# Shaping a nanobody against ribonuclease VapC

A glutamate at the end of a helix in ribonuclease VapC, the target, takes hydrogen bonds from the backbone of the starting nanobody's CDR2 loop. Every structure and outcome described here comes from a model's prediction, not from an experiment.

Target sequence: MIYFDTSALVKLVRTEAETPDLRAWIEDRSGRRAVSSSLARVELIRAVRVEGDEAIRVATRVLVEIDQLPMTMDLLDAAGALPLLLKSLDAIHLASALRLRGDLDAFVAYDKKLLVAADEMGLPTASPGTSG

Starting nanobody: QVQLQESGGGLVQPGGSLRLSCAASGFTFDDYAMSWVRQAPGEGREWVSRIGPILGRTYYADSVKGRFTIARDNVKNTLYLLMDSLKSDDTAVYYCARGKENDLDEDDFDYWGQGTQVTVSS

Numbering runs sequentially along each chain, with no antibody scheme. The glutamate is target Glu65, and beside it binder Ile54 and Leu55 rest in a hydrophobic pocket. Each round mutates the template, the best binder so far.

## CDR2 at the glutamate and the pocket

Round 1 tries Gly52→Thr, and the variant is predicted to be about as good a binder as the template. Glycine only grazes target Glu65, whereas threonine packs against it and adds a hydrogen bond. Binder Gly56 loses its own bond to that glutamate, which may offset the gain. The template stays.

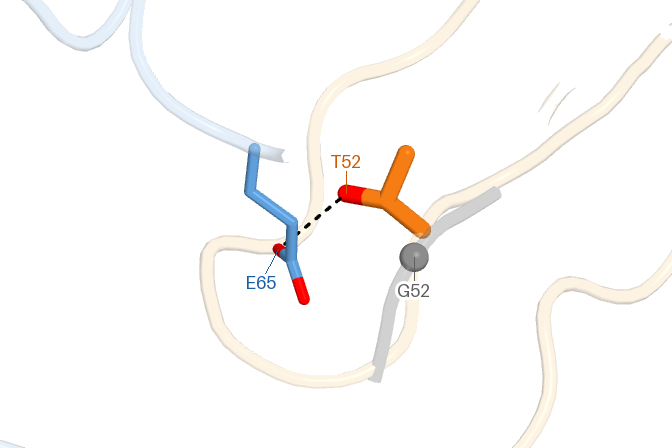
Gly52→Thr beside target Glu65, with the old side chain gray, the new one orange and target residues blue. The close-ups each come from a single predicted structure, whose polar contacts are dashed; only those that persist from model to model count as bonds in the text.

With Gly52→Thr + Leu55→Phe in round 2, predicted binding rises. Phenylalanine keeps leucine's contacts with target Phe4, Leu12, Ile26, Ala34 and Glu65, and also reaches Leu9, Val62 and Ile66. Since Thr52 alone makes little difference, fuller packing of the pocket is the likely cause, perhaps helped by the threonine. Both mutations enter the template.

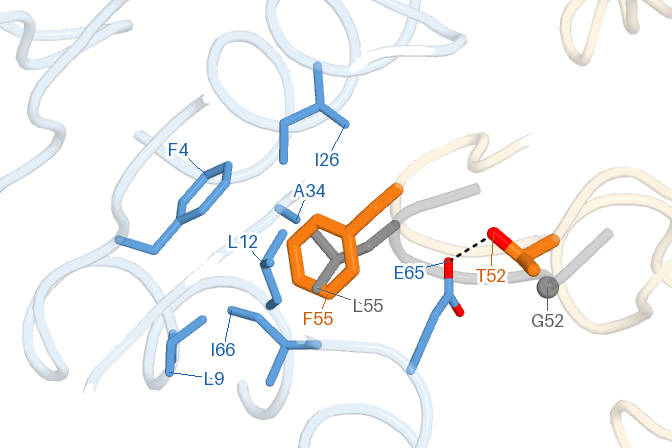
Gly52→Thr + Leu55→Phe, with target Phe4, Leu9, Leu12, Glu65 and Ile66.

For Phe55→Trp in round 3, the computed call is far worse. No reliable pose emerges, so contacts cannot explain the drop, though the double ring may be too large for the pocket.

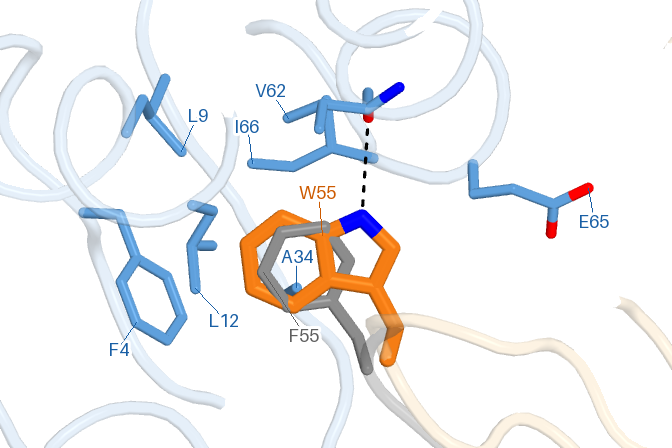
Phe55→Trp among target Phe4, Leu9, Leu12, Val62 and Ile66.

## CDR2 and its neighboring loops

In round 4, the Ala33→Gln variant is modelled to engage the target more strongly than the template does. Neither residue at this CDR1 position touches the target consistently, leaving the gain unexplained. Gln33 is carried forward.

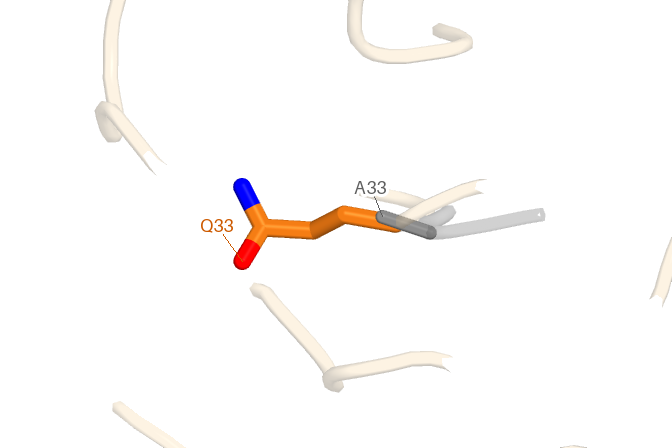
Ala33→Gln, with no target residue near enough to draw.

Predicted affinity following Ile54→Arg + Arg57→Trp in round 5 turns out far lower, with no dependable pose. In the template, Ile54 lies against target Arg61, Val62 and Glu65, and binder Arg57 pairs with target Asp67. Putting a charge into that packing or removing the salt bridge could each be costly.

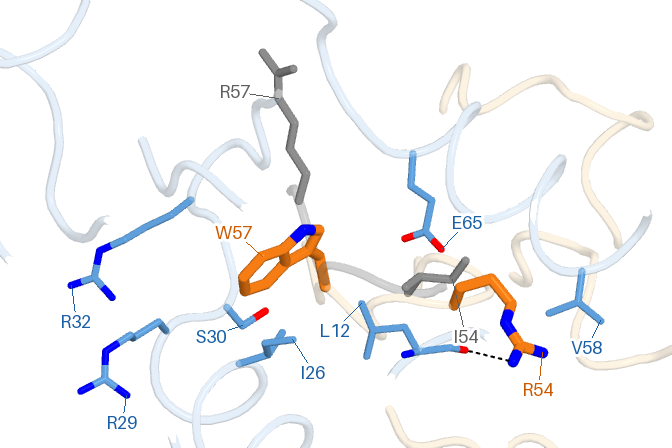
Ile54→Arg + Arg57→Trp, with target Leu12, Ile26, Arg32, Val58 and Glu65.

Round 6's Asp31→Gln + Ile54→Lys variant is expected to be a far worse binder, and it too cannot be placed reliably. Binder Asp31 had formed a salt bridge with target Arg61. Both positive residues tried at binder position 54 accompany large losses, suggesting repulsion from that arginine, but neither is tested alone.

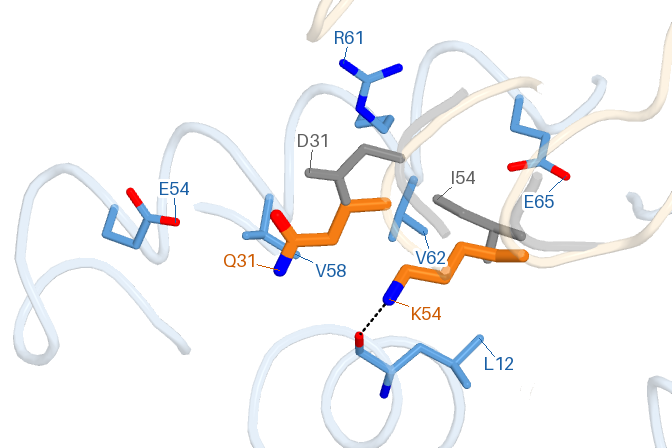
Asp31→Gln + Ile54→Lys near target Val58, Arg61, Val62 and Glu65.

With Phe55→Met + Thr58→Ser in round 7, computed binding falls and the pose shifts. Methionine misses target Leu9, Ala34 and Val62, while binder position 58 trades packing on target Gly31 for a backbone hydrogen bond to target Ser30. A flexible chain may fill the pocket less well than a ring.

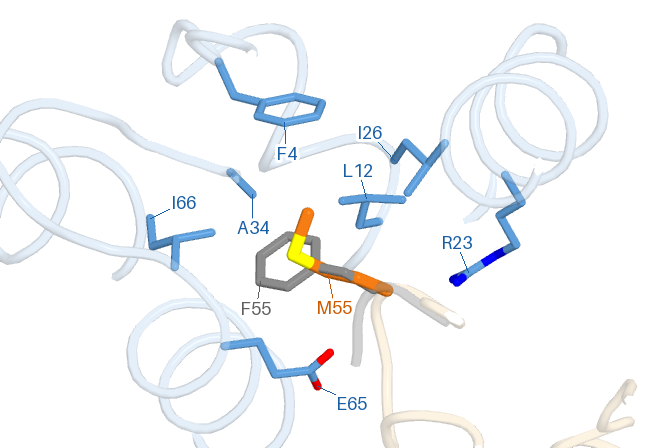
Phe55→Met with target Phe4, Leu12, Ile26 and Ile66, the old binder laid onto the new pose.

For Phe55→Tyr + Leu104→Tyr in round 8, the prediction is far worse. Binder Tyr55 hydrogen-bonds to the backbone of target Arg32 but loses target Leu9, Leu12 and Val62. In CDR3, Tyr104 keeps leucine's contact with target Val64 and loses Glu65. The hydroxyl at position 55 may pull the ring from its hydrophobic seat, though either mutation could be responsible.

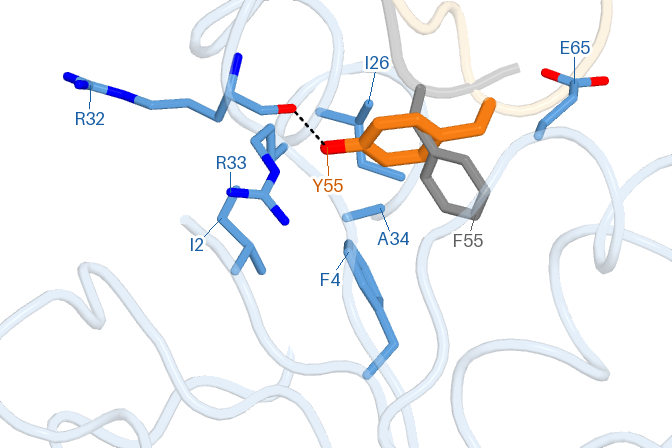
Phe55→Tyr with target Phe4, Ile26, Arg32, Ala34 and Glu65.

In round 9, the Arg57→Tyr + Asn102→Arg variant is predicted to engage the target less strongly. Tyrosine still lies against target Arg33 and bonds to the backbone of target Ala34, but gives up the salt bridge to Asp67. Binder Asn102 had packed against target Arg61, which the new arginine hardly reaches, possibly because like charges repel.

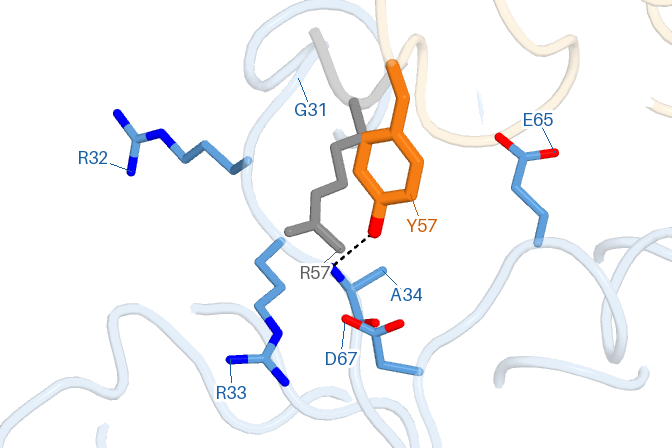
Arg57→Tyr beside target Gly31, Arg33, Ala34 and Asp67.

Modelled affinity following Thr52→Arg + Pro53→His in round 10 is far lower, and no trustworthy pose remains. Both original residues sit against target Glu65, with threonine supplying a hydrogen bond. Arginine complements the glutamate's charge, but there may be no room for these larger side chains.

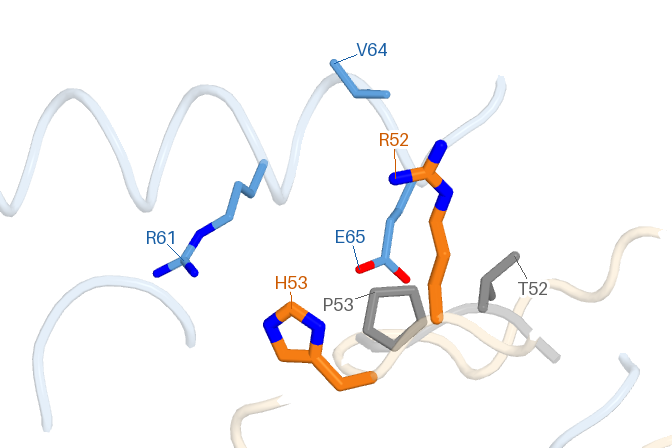
Thr52→Arg + Pro53→His near target Arg61, Val64 and Glu65.

Round 11's Pro53→Ser + Phe55→Leu variant is computed to be a far worse binder. Serine hydrogen-bonds to target Glu65 where proline packed, but leucine loses target Leu9, Leu12 and Val62, and binder Asp31 loses its salt bridge. A looser loop and an emptier pocket may both contribute.

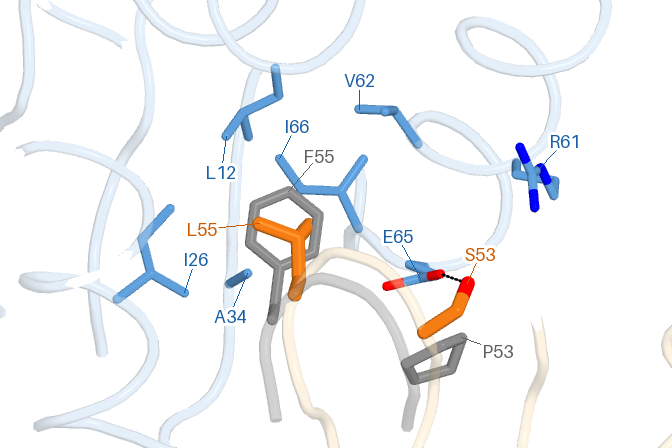
Pro53→Ser + Phe55→Leu, with target Leu12, Arg61, Val62 and Glu65.

## The pocket rim and the helix face

With Asp30→Ser + Gly56→Tyr in round 12, predicted binding rises. Binder position 30 has no lasting target contact before or after. Tyr56 keeps glycine's backbone bonds to target Ser30 and Gly31 and lays its ring against target Glu27 and Ser30, plausibly covering more of the rim. Both mutations join the template.

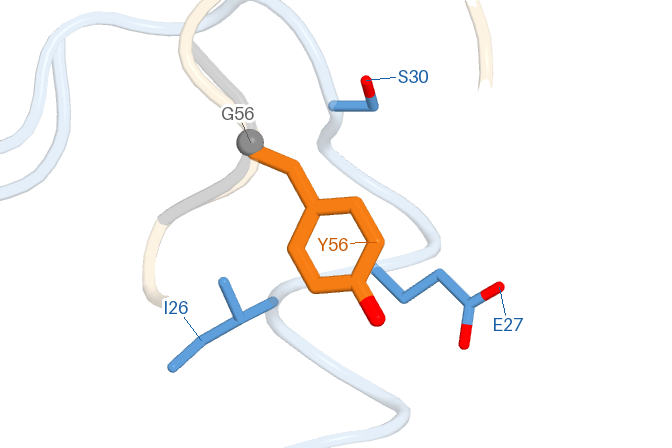
Gly56→Tyr beside target Ile26, Glu27 and Ser30.

For Arg57→Lys in round 13, the computed call is worse. Lysine preserves the salt bridge with target Asp67 and the bond to the backbone of Glu65, but no longer rests on target Arg33. Charge alone seems insufficient, and arginine's broad, flat tip may matter too.

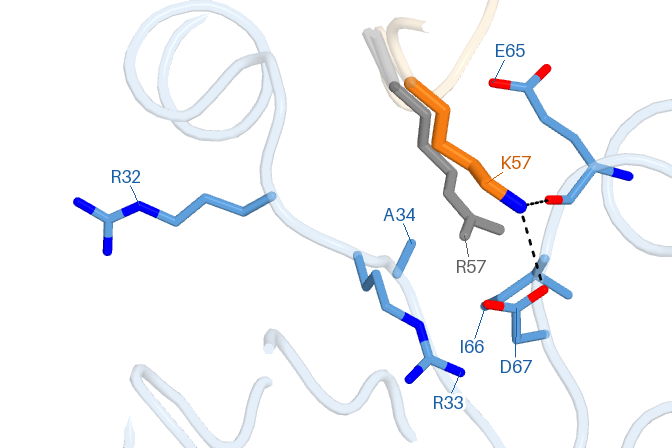
Arg57→Lys with target Arg33, Glu65 and Asp67.

In round 14, the Asp31→Ile + Asp103→Ser variant is modelled to engage the target more strongly. Ile31 exchanges a salt bridge with target Arg61 for packing along target Arg57, Val58 and Arg61, where the arginine stems offer nonpolar surface. Binder position 103, previously without steady contact, gains a backbone hydrogen bond to target Arg61. Binder Glu101 now pairs with target Arg57, while the binder's own Arg57 loses its salt bridge. Both mutations are kept, and their contributions cannot be separated.

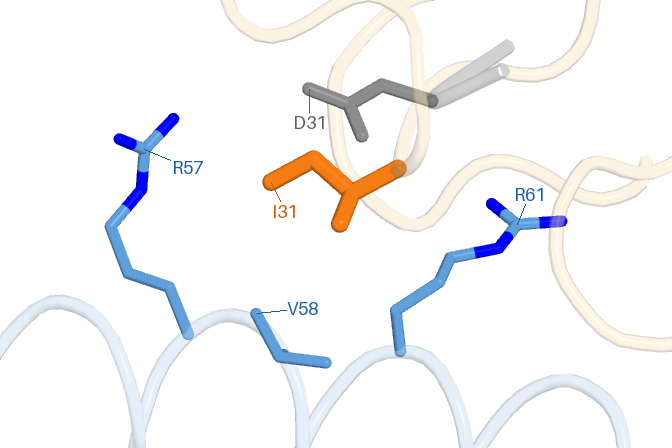
Asp31→Ile with target Arg57, Val58 and Arg61.

Expected affinity following Thr28→Asn + Arg57→Ser in round 15 turns out lower. Binder Thr28 only brushes the target, and asparagine makes no lasting contact. Serine loses arginine's packing against target Arg33, which seems the likelier cause, though it is not isolated.

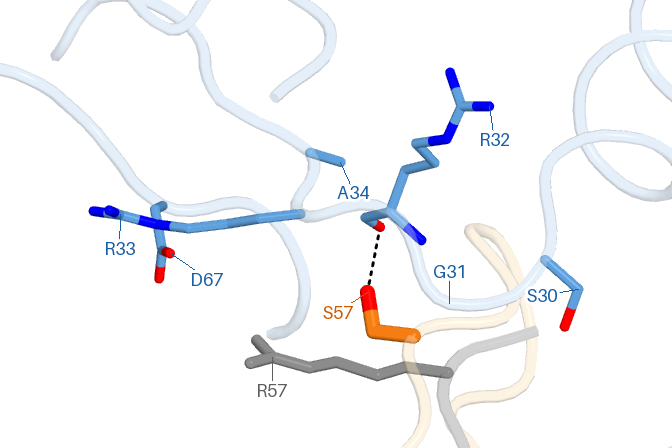
Arg57→Ser near target Gly31, Arg32, Arg33 and Ala34.

Round 16's Tyr32→Lys + Ser103→Tyr variant is predicted to be a worse binder. Lysine loses tyrosine's hydrogen bond to target Arg57, and binder Glu101 loses its salt bridge there. Tyr103 replaces serine's backbone bond to target Arg61 with packing on target Thr60 and Val64, but may crowd binder Asn102 and Leu104, which both leave that valine.

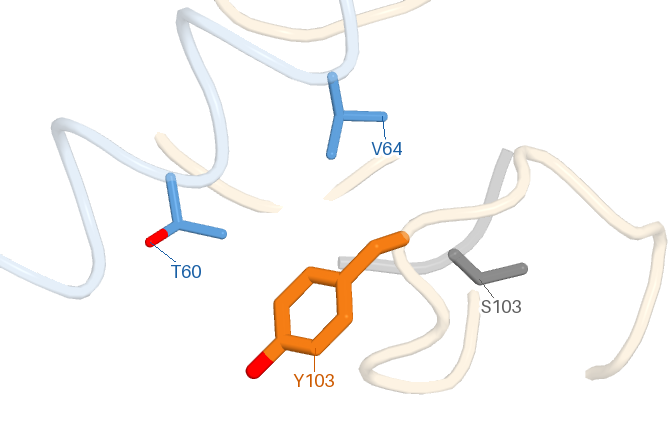
Ser103→Tyr with target Thr60 and Val64, the old binder laid onto the new pose.

With Tyr56→Gly in round 17, computed binding falls. The packing on target Glu27 disappears, and glycine only skims target Ser30 and Glu65. This reversal isolates the tyrosine and supports its part in the gain of round 12.

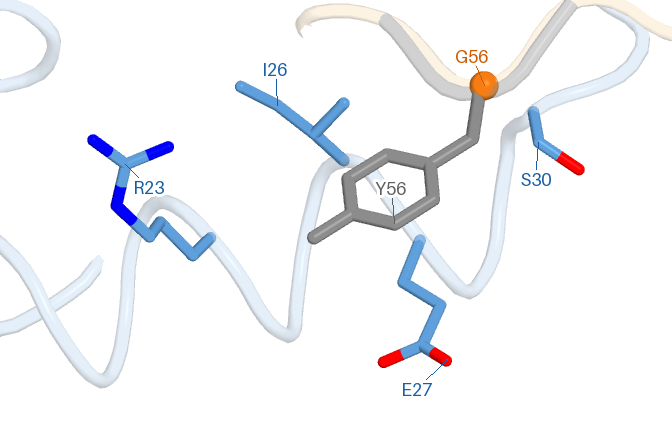
Tyr56→Gly beside target Arg23, Ile26, Glu27 and Ser30.

## The whole interface

The best design is the template from round 14, which has a confidently modelled interface and is predicted to bind far better than the start. It carries Asp30→Ser + Asp31→Ile + Ala33→Gln + Gly52→Thr + Leu55→Phe + Gly56→Tyr + Asp103→Ser.

Final nanobody: QVQLQESGGGLVQPGGSLRLSCAASGFTFSIYQMSWVRQAPGEGREWVSRITPIFYRTYYADSVKGRFTIARDNVKNTLYLLMDSLKSDDTAVYYCARGKENSLDEDDFDYWGQGTQVTVSS

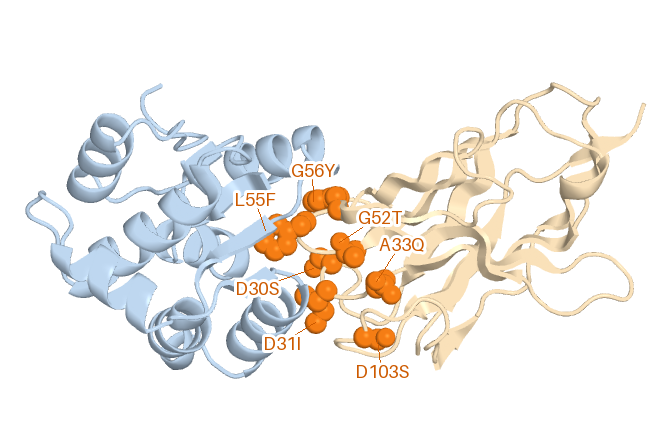
The final complex, with the target pale blue, the binder pale orange and side chains that differ from the start as orange spheres.

The predictions favor a binder whose CDR2 carries the interface. Compact Thr52 and Pro53 and nonpolar Ile54 surround target Glu65, Phe55 fills the hydrophobic pocket, Tyr56 covers the rim, and Arg57 lies against target Arg33. Along the target helix, the favored design offers nonpolar Ile31 and Leu104, packing from Asn102, hydrogen bonds from Tyr32 and the Ser103 backbone, and a negative charge at Glu101.

Single mutations argue against tryptophan at binder position 55, glycine at 56 and lysine at 57. With less certainty, because the mutations come in pairs, the predictions also disfavor bulk at 52 and 53, positive charge at 54, and smaller or more polar replacements for Phe55.